Fitting an antibody to strands and a loop on an ACT domain

This site poses a mixed chemical problem. Its strands put greasy side chains beside charged and polar ones, while a neighbouring loop, rich in proline and glycine, offers rings and bare backbone. A binder has to cover the greasy parts without leaving polar groups stranded.

The target is an ACT domain-containing protein from Planctomycetota: MDKVGVSFRSTLSAEEVRTQFINPLRAILRTTKAGIYSNHLRQVDPHAEATEHLLVFEVRDFKEGLRLLRTELEKVGLPEGLALHNLNPSQPGY

The starting binder is an antibody Fv: VH: EVKLVESGGGLVKPGGSLKLSCAASGFTLSRFQMSWVRQTADKRLEWVASINYEGSIHYSGSVKGRFTISRDIARNILYLQMSSLRSEDTAMYYCARGRFPRPAFAYWGQGTLVTVSA VL: DVVVTQTPLSLPVSLGDQASISCRSSQSLLSDDGNTYLEWYLQKPGQSPKLLIYKVSNRASGVPDRFSGSGSGTDFTLKISRVEAEDLGVYYCFQNTQWPLTFGGGTKLEIK

Predicted starting complex, target first:
Amino acid sequence: MDKVGVSFRSTLSAEEVRTQFINPLRAILRTTKAGIYSNHLRQVDPHAEATEHLLVFEVRDFKEGLRLLRTELEKVGLPEGLALHNLNPSQPGY
Amino acid sequence: EVKLVESGGGLVKPGGSLKLSCAASGFTLSRFQMSWVRQTADKRLEWVASINYEGSIHYSGSVKGRFTISRDIARNILYLQMSSLRSEDTAMYYCARGRFPRPAFAYWGQGTLVTVSA
Amino acid sequence: DVVVTQTPLSLPVSLGDQASISCRSSQSLLSDDGNTYLEWYLQKPGQSPKLLIYKVSNRASGVPDRFSGSGSGTDFTLKISRVEAEDLGVYYCFQNTQWPLTFGGGTKLEIK
């Protein structure tokens, strides 16, 4: 399994992030049998008004996993500062 | 507030050993990638080692096999155990923390000086 | 290993001037996730380095908008539209796309 990260900024509560982003992304991966949701990391910087989020997924195929996550995010709405990341240890990451 | 304070630097002879510490506050150390970066007298910066939030470790080729990065999660301290020290290891050693989305060194300590001299 | 080369090594300016620093890498910094992990750091005299720019063009929190980053692939630029005294120091580009992590050699921004 490969690790993929979804990072973004938001003022949403933790529960709103779960219902608006985590649940749909988890569902598309489960429905397609492409992977699983595995972690949610958060940070607040001293100068930031919004929380930085990193959602971690484990996917069977890296390129397919990225494509599925991106397509689903386009449907549910693109959060501010959205980026998708390779989180496999063979490359620099988080 | 995020704060990193390095300690343990000093003067050591070639072949010697030294253990650096980085006391972290304002965040849980195990939730972020932590790194050591060094700066030589000519102001060049060199990445030394990193440990990510899952505990995966990487070293620069110049220190691999001689240095060990580790952490004490309960005390929120990052370490660098240095062995078989050489004159080219003389540098200011910085502790650094990453952040989302992936900058490697978003926060830096003030550094601790290591001098390796005969 | 990815070699990162900065030019110039020294950049004398007058306050209020525009400044431009070049960074080139020996390999593309484009990751297989579609991101380019090129970062810029500033070390002011007597201080630790500080993050200025990540992912080519994103300013870190608290960094003034007179700083801008651009580029792609192997060729990157940091620009300062109007240099202020607080901008003086050494600028480093840094690649975070592949192990080992590597810095450029630095560019000293100084007053003429």

H: and L: mark the heavy and light chains, each numbered sequentially, and unprefixed residues belong to the target. All structures and binding effects here are model predictions, not experimental findings. Each mutant is compared with the parent sequence, meaning the best design so far.

Q: What is the verdict on H:Phe32 to Ala together with L:Trp99 to Tyr?

A: Beneficial, by prediction, and both swaps enter the parent sequence. In CDR-H1, alanine gives up phenylalanine's packing on Gln43 and only grazes Tyr94. In CDR-L3, tyrosine loses tryptophan's hydrogen bonds to the Pro89 and Gln91 backbone but lies along Ser90, Gln91 and Pro92. The smaller ring may suit this loop, though neither swap can be credited alone.

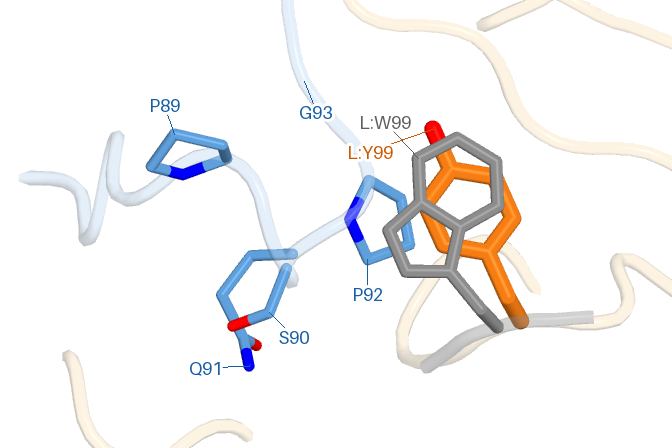
L:Trp99 to Tyr beside Pro89 through Gly93, with the old side chain gray, the new one orange and target residues blue. These views use one predicted model apiece and draw its polar contacts as dashes; the text goes by what most predictions agree on, which may be fewer bonds.

Q: Does H:Ser56 to Asn bind more tightly than the parent sequence?

A: No, it is predicted to bind about as tightly, and is left behind. Both small polar residues merely brush Pro89 from CDR-H2, so little is at stake.

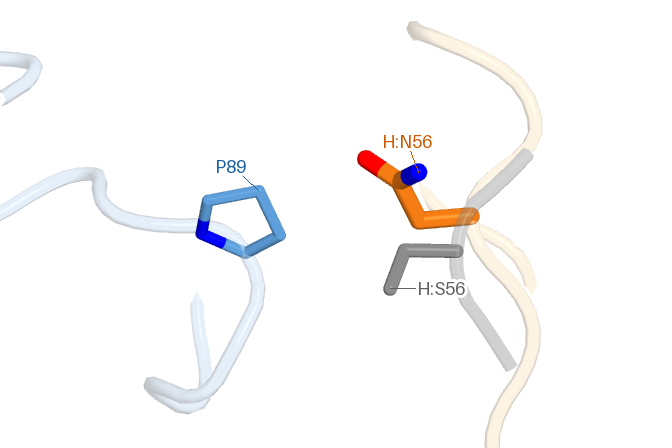
H:Ser56 to Asn near Pro89.

Q: I need a binder at least as good as the parent sequence. Does L:Asp32 to Phe clear that bar?

A: No, it falls far short in the model. This CDR-L1 aspartate packs on Phe62 and hydrogen bonds to Asn86, whereas phenylalanine hardly reaches Phe62 and cannot make the bond. An aromatic neighbour evidently does not guarantee a place for another ring.

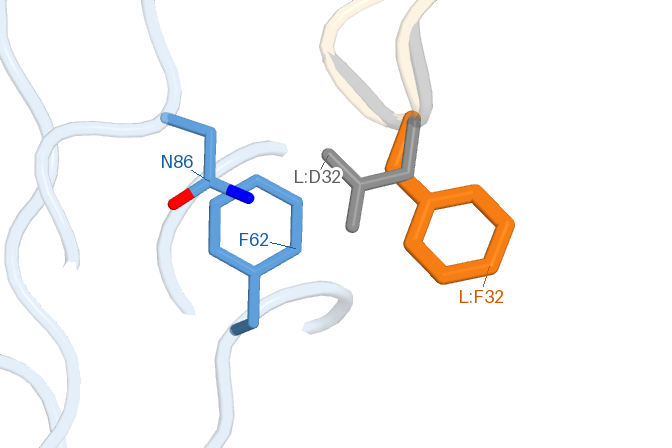
L:Asp32 to Phe with Phe62 and Asn86.

Q: Is the binder improved by H:Tyr53 to Trp plus L:Asp32 to Met?

A: It appears not; predicted binding worsens. In CDR-H2, tryptophan keeps Leu41 and reaches Leu54, but loses the packing and backbone hydrogen bond with Tyr94. Methionine keeps Phe62 but loses the Asn86 bond and the negative charge. Either swap could be responsible.

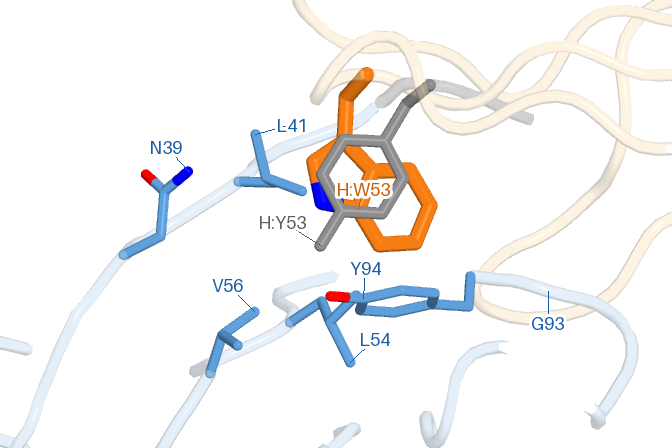
H:Tyr53 to Trp among Asn39, Leu41, Leu54 and Tyr94.

Q: So if I introduce H:Tyr53 to Met, does binding go down?

A: No, it is expected to hold roughly steady, and the parent sequence stays. Methionine packs on Leu41 and Tyr94 as tyrosine does, without the backbone bond. Tyr94 loses touch with H:Gln33, H:Phe100 and H:Arg102 but gains H:Glu54. A flexible hydrophobic chain seems an adequate substitute for the ring.

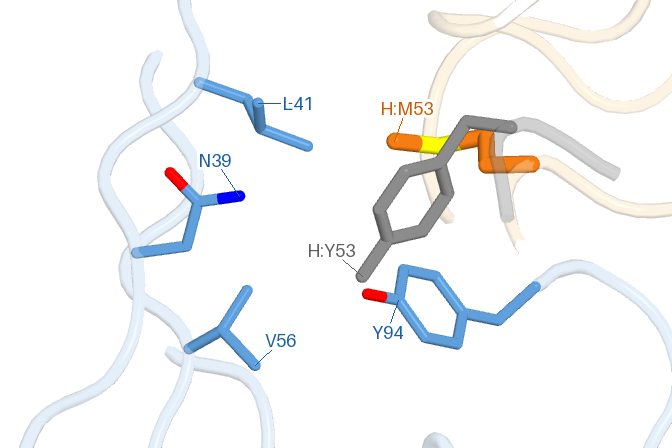
H:Tyr53 to Met with Leu41 and Tyr94.

Q: What is the binding consequence of L:Asn96 to Arg?

A: Greatly reduced binding, the model says. Asparagine in CDR-L3 only skims Pro92, while arginine hydrogen bonds to its backbone. However, H:Gln33 and H:Tyr53 lose their bonds to the Gly93 and Tyr94 backbone, and H:Arg102 ends up near the like-charged Arg9. The long cation probably disrupts more than its new bond repays.

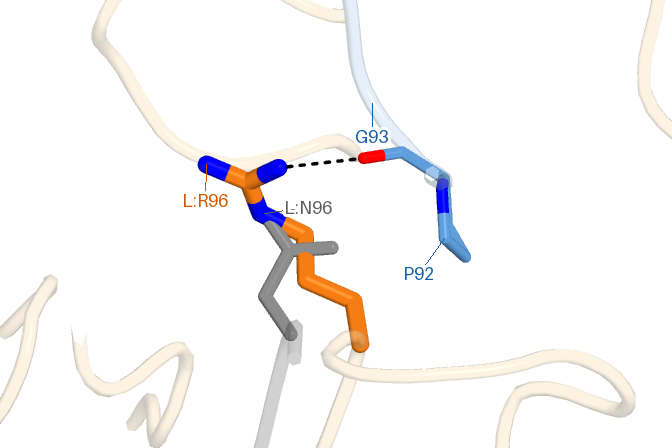
L:Asn96 to Arg beside Pro92 and Gly93.

Q: What is the verdict on H:Phe100 to Ile?

A: The prediction is beneficial, and this mutant becomes the parent sequence. Like phenylalanine, isoleucine in CDR-H3 packs on Leu41, Gln43, Glu52, Leu54 and Tyr94 and keeps a backbone hydrogen bond to Gln43. It trades Arg42 for His53, while H:Arg102 comes off Tyr94. A compact branched chain may sit better against these strands, though such similar contacts hardly explain the gain.

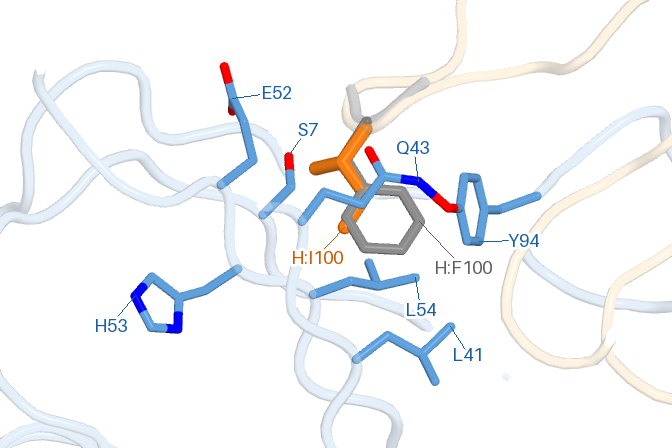
H:Phe100 to Ile among Leu41, Gln43, Glu52, His53, Leu54 and Tyr94.

Q: Does L:Asp33 to Asn bind more tightly than the parent sequence?

A: No, less tightly, by prediction. This CDR-L1 aspartate packs on His85 and Asn86 and hydrogen bonds to the Asn86 backbone. Asparagine shifts to Leu84 and His85, losing that bond. The shapes are nearly identical, so the carboxylate, a stronger acceptor for a backbone NH, likely matters.

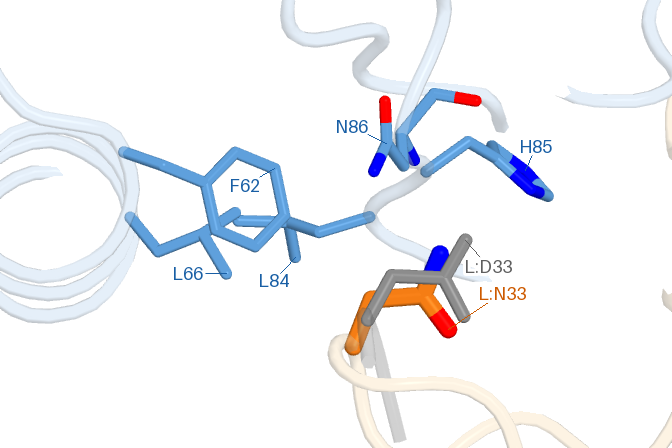
L:Asp33 to Asn with Leu84, His85 and Asn86.

Q: Does H:Gln33 to Ile at least match the parent sequence?

A: Yes, it surpasses it in the model and is carried forward. Glutamine in CDR-H1 hydrogen bonds to the Gly93 backbone and packs on Tyr94; isoleucine simply rests on Gly93. H:Tyr53 loses its backbone bond to Tyr94 and H:Ile100 leaves Leu54, but H:Arg99 gains bonds to the Gln43 and Val44 backbone, and H:Pro101 reaches Leu87. The benefit may come from CDR-H3 settling differently.

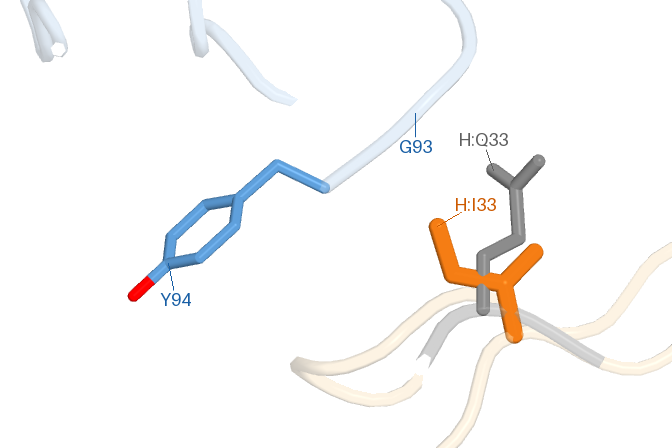
H:Gln33 to Ile beside Gly93 and Tyr94.

Q: Is the binder improved by H:Pro101 to Leu combined with L:Asn96 to Arg?

A: It appears not; computed binding worsens sharply. Leucine keeps proline's contacts with Leu54 and His85 but exchanges Leu87 and Gly93 for Ser7 and Glu52. Arginine now only grazes the Gln91 to Gly93 stretch, and H:Arg99 loses its backbone bonds. Removing proline may loosen CDR-H3, but the arginine swap is already damaging alone, so leucine's share is unknown.

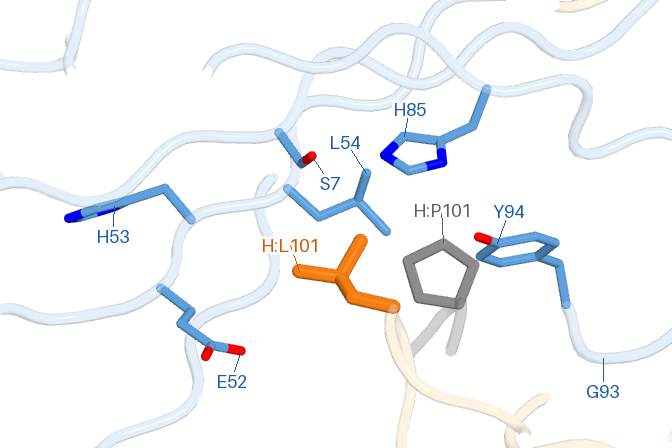
H:Pro101 to Leu among Ser7, Glu52, Leu54, His85 and Gly93.

Q: If I introduce H:Arg102 to Leu, does binding go down?

A: Yes, the predicted drop is large. This CDR-H3 arginine packs on Pro92 and hydrogen bonds to its backbone. Leucine, shorter and with no side-chain donor, just brushes His85. H:Arg99 also loses its bonds to Gln43 and Val44, and a new salt bridge to Asp45 apparently fails to compensate.

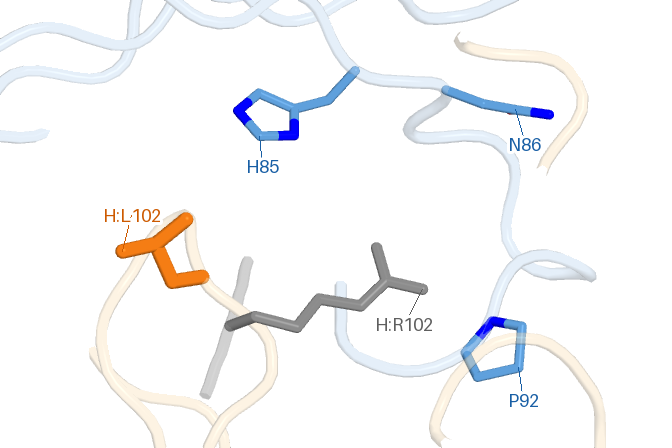
H:Arg102 to Leu with His85, Asn86 and Pro92.

Q: What do H:Tyr53 to Arg and L:Asp32 to Gln together do to binding?

A: They reduce it, according to the model. Arginine still packs on Leu41 and Tyr94, but brings charge to a greasy patch. Glutamine retains Phe62 without the Asn86 bond or the negative charge. H:Pro101 also loses Leu87. The two swaps' effects cannot be separated.

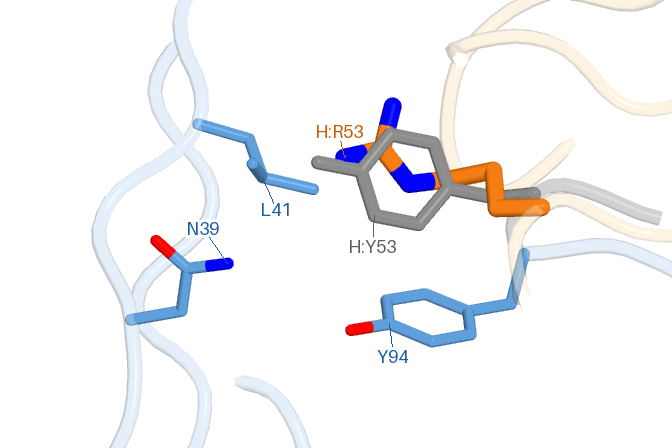
H:Tyr53 to Arg with Asn39, Leu41 and Tyr94.

Q: What is the verdict on H:Arg102 to Gln?

A: Strongly detrimental, as modelled. Glutamine can donate hydrogen bonds, yet it loses arginine's hold on Pro92 and finds no lasting partner, while H:Ile100 comes off Gln43. Taken with the leucine mutant, this suggests a need for arginine's reach or charge, beyond mere polarity.

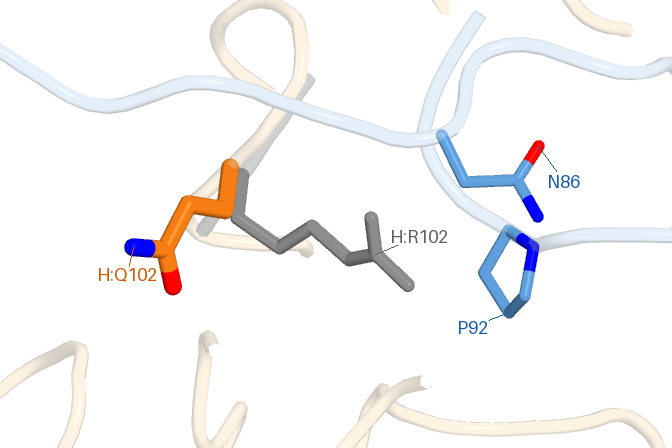
H:Arg102 to Gln near Asn86 and Pro92.

Q: Does L:Tyr99 to Asp bind more tightly than the parent sequence?

A: No, it is expected to bind far less tightly. Tyrosine covers Ser90, Gln91 and Pro92, whereas aspartate scarcely reaches Pro92, and H:Arg99 again loses its backbone bonds. A short, charged group is presumably a poor replacement for a broad ring against proline.

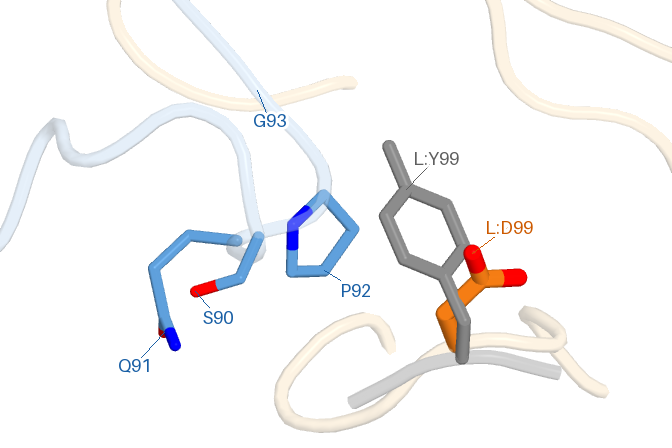
L:Tyr99 to Asp beside Ser90 through Gly93.

Q: Is L:Thr97 to Gln at least as good as the parent sequence?

A: Yes, it roughly matches it in the prediction, but is not adopted. Both residues sit in CDR-L3 at the fringe of Gln91 and Pro92, and the extra length finds no new partner.

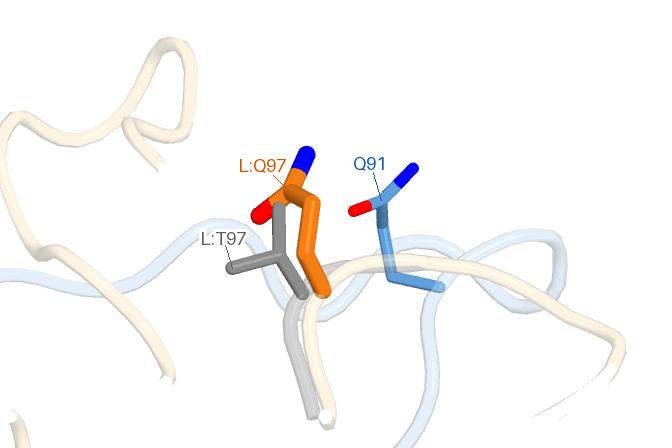
L:Thr97 to Gln near Gln91.

Q: Is the binder improved by L:Asp32 to Glu?

A: It appears not; predicted binding is about the same, and the parent sequence stands. Glutamate keeps the Phe62 packing but loses the Asn86 bond, so that bond looks dispensable. Every mutant with a neutral residue here fares worse, hinting that charge matters, although only phenylalanine is tested alone.

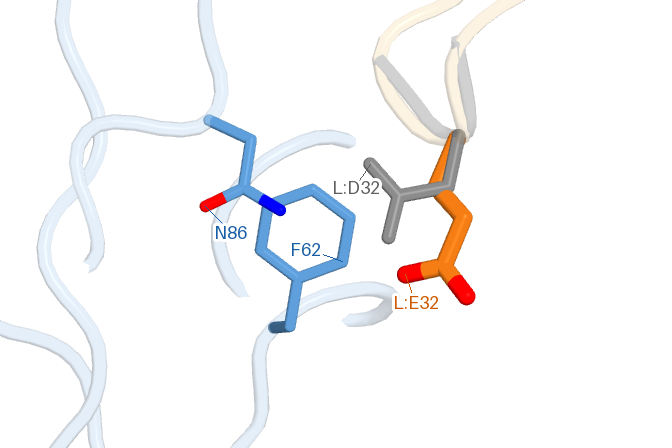
L:Asp32 to Glu with Phe62 and Asn86.

The best design overall carries H:Phe32 to Ala, H:Gln33 to Ile, H:Phe100 to Ile and L:Trp99 to Tyr. It is predicted to bind far better than the start, with a confidently modelled interface.

Its sequence is: VH: EVKLVESGGGLVKPGGSLKLSCAASGFTLSRAIMSWVRQTADKRLEWVASINYEGSIHYSGSVKGRFTISRDIARNILYLQMSSLRSEDTAMYYCARGRIPRPAFAYWGQGTLVTVSA VL: DVVVTQTPLSLPVSLGDQASISCRSSQSLLSDDGNTYLEWYLQKPGQSPKLLIYKVSNRASGVPDRFSGSGSGTDFTLKISRVEAEDLGVYYCFQNTQYPLTFGGGTKLEIK

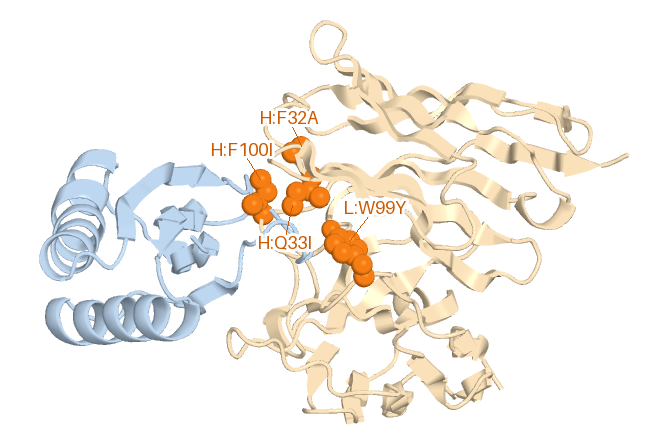
The final complex, with the target pale blue, the binder pale orange and side chains that differ from the start as orange spheres.

So what does this target want? Along the loop from Ser90 to Tyr94, the predictions favor an aromatic ring at L:99, isoleucine at H:33 against Gly93, and arginine at H:102 holding the Pro92 backbone. Over Leu41 and Tyr94, they favor isoleucine at H:100 and tyrosine or methionine at H:53. Near Phe62 and Asn86, they favor acids: aspartate at L:33, and aspartate or glutamate at L:32.

The best model also keeps H:Pro101 against Leu54 and Leu87, and salt bridges from H:Arg99 to Glu52 and H:Glu54 to Lys3, though none is tested in isolation. H:56 and L:97 tolerate the polar swaps tried. The predictions argue against arginine at L:96, phenylalanine at L:32, asparagine at L:33, aspartate at L:99, and leucine or glutamine at H:102.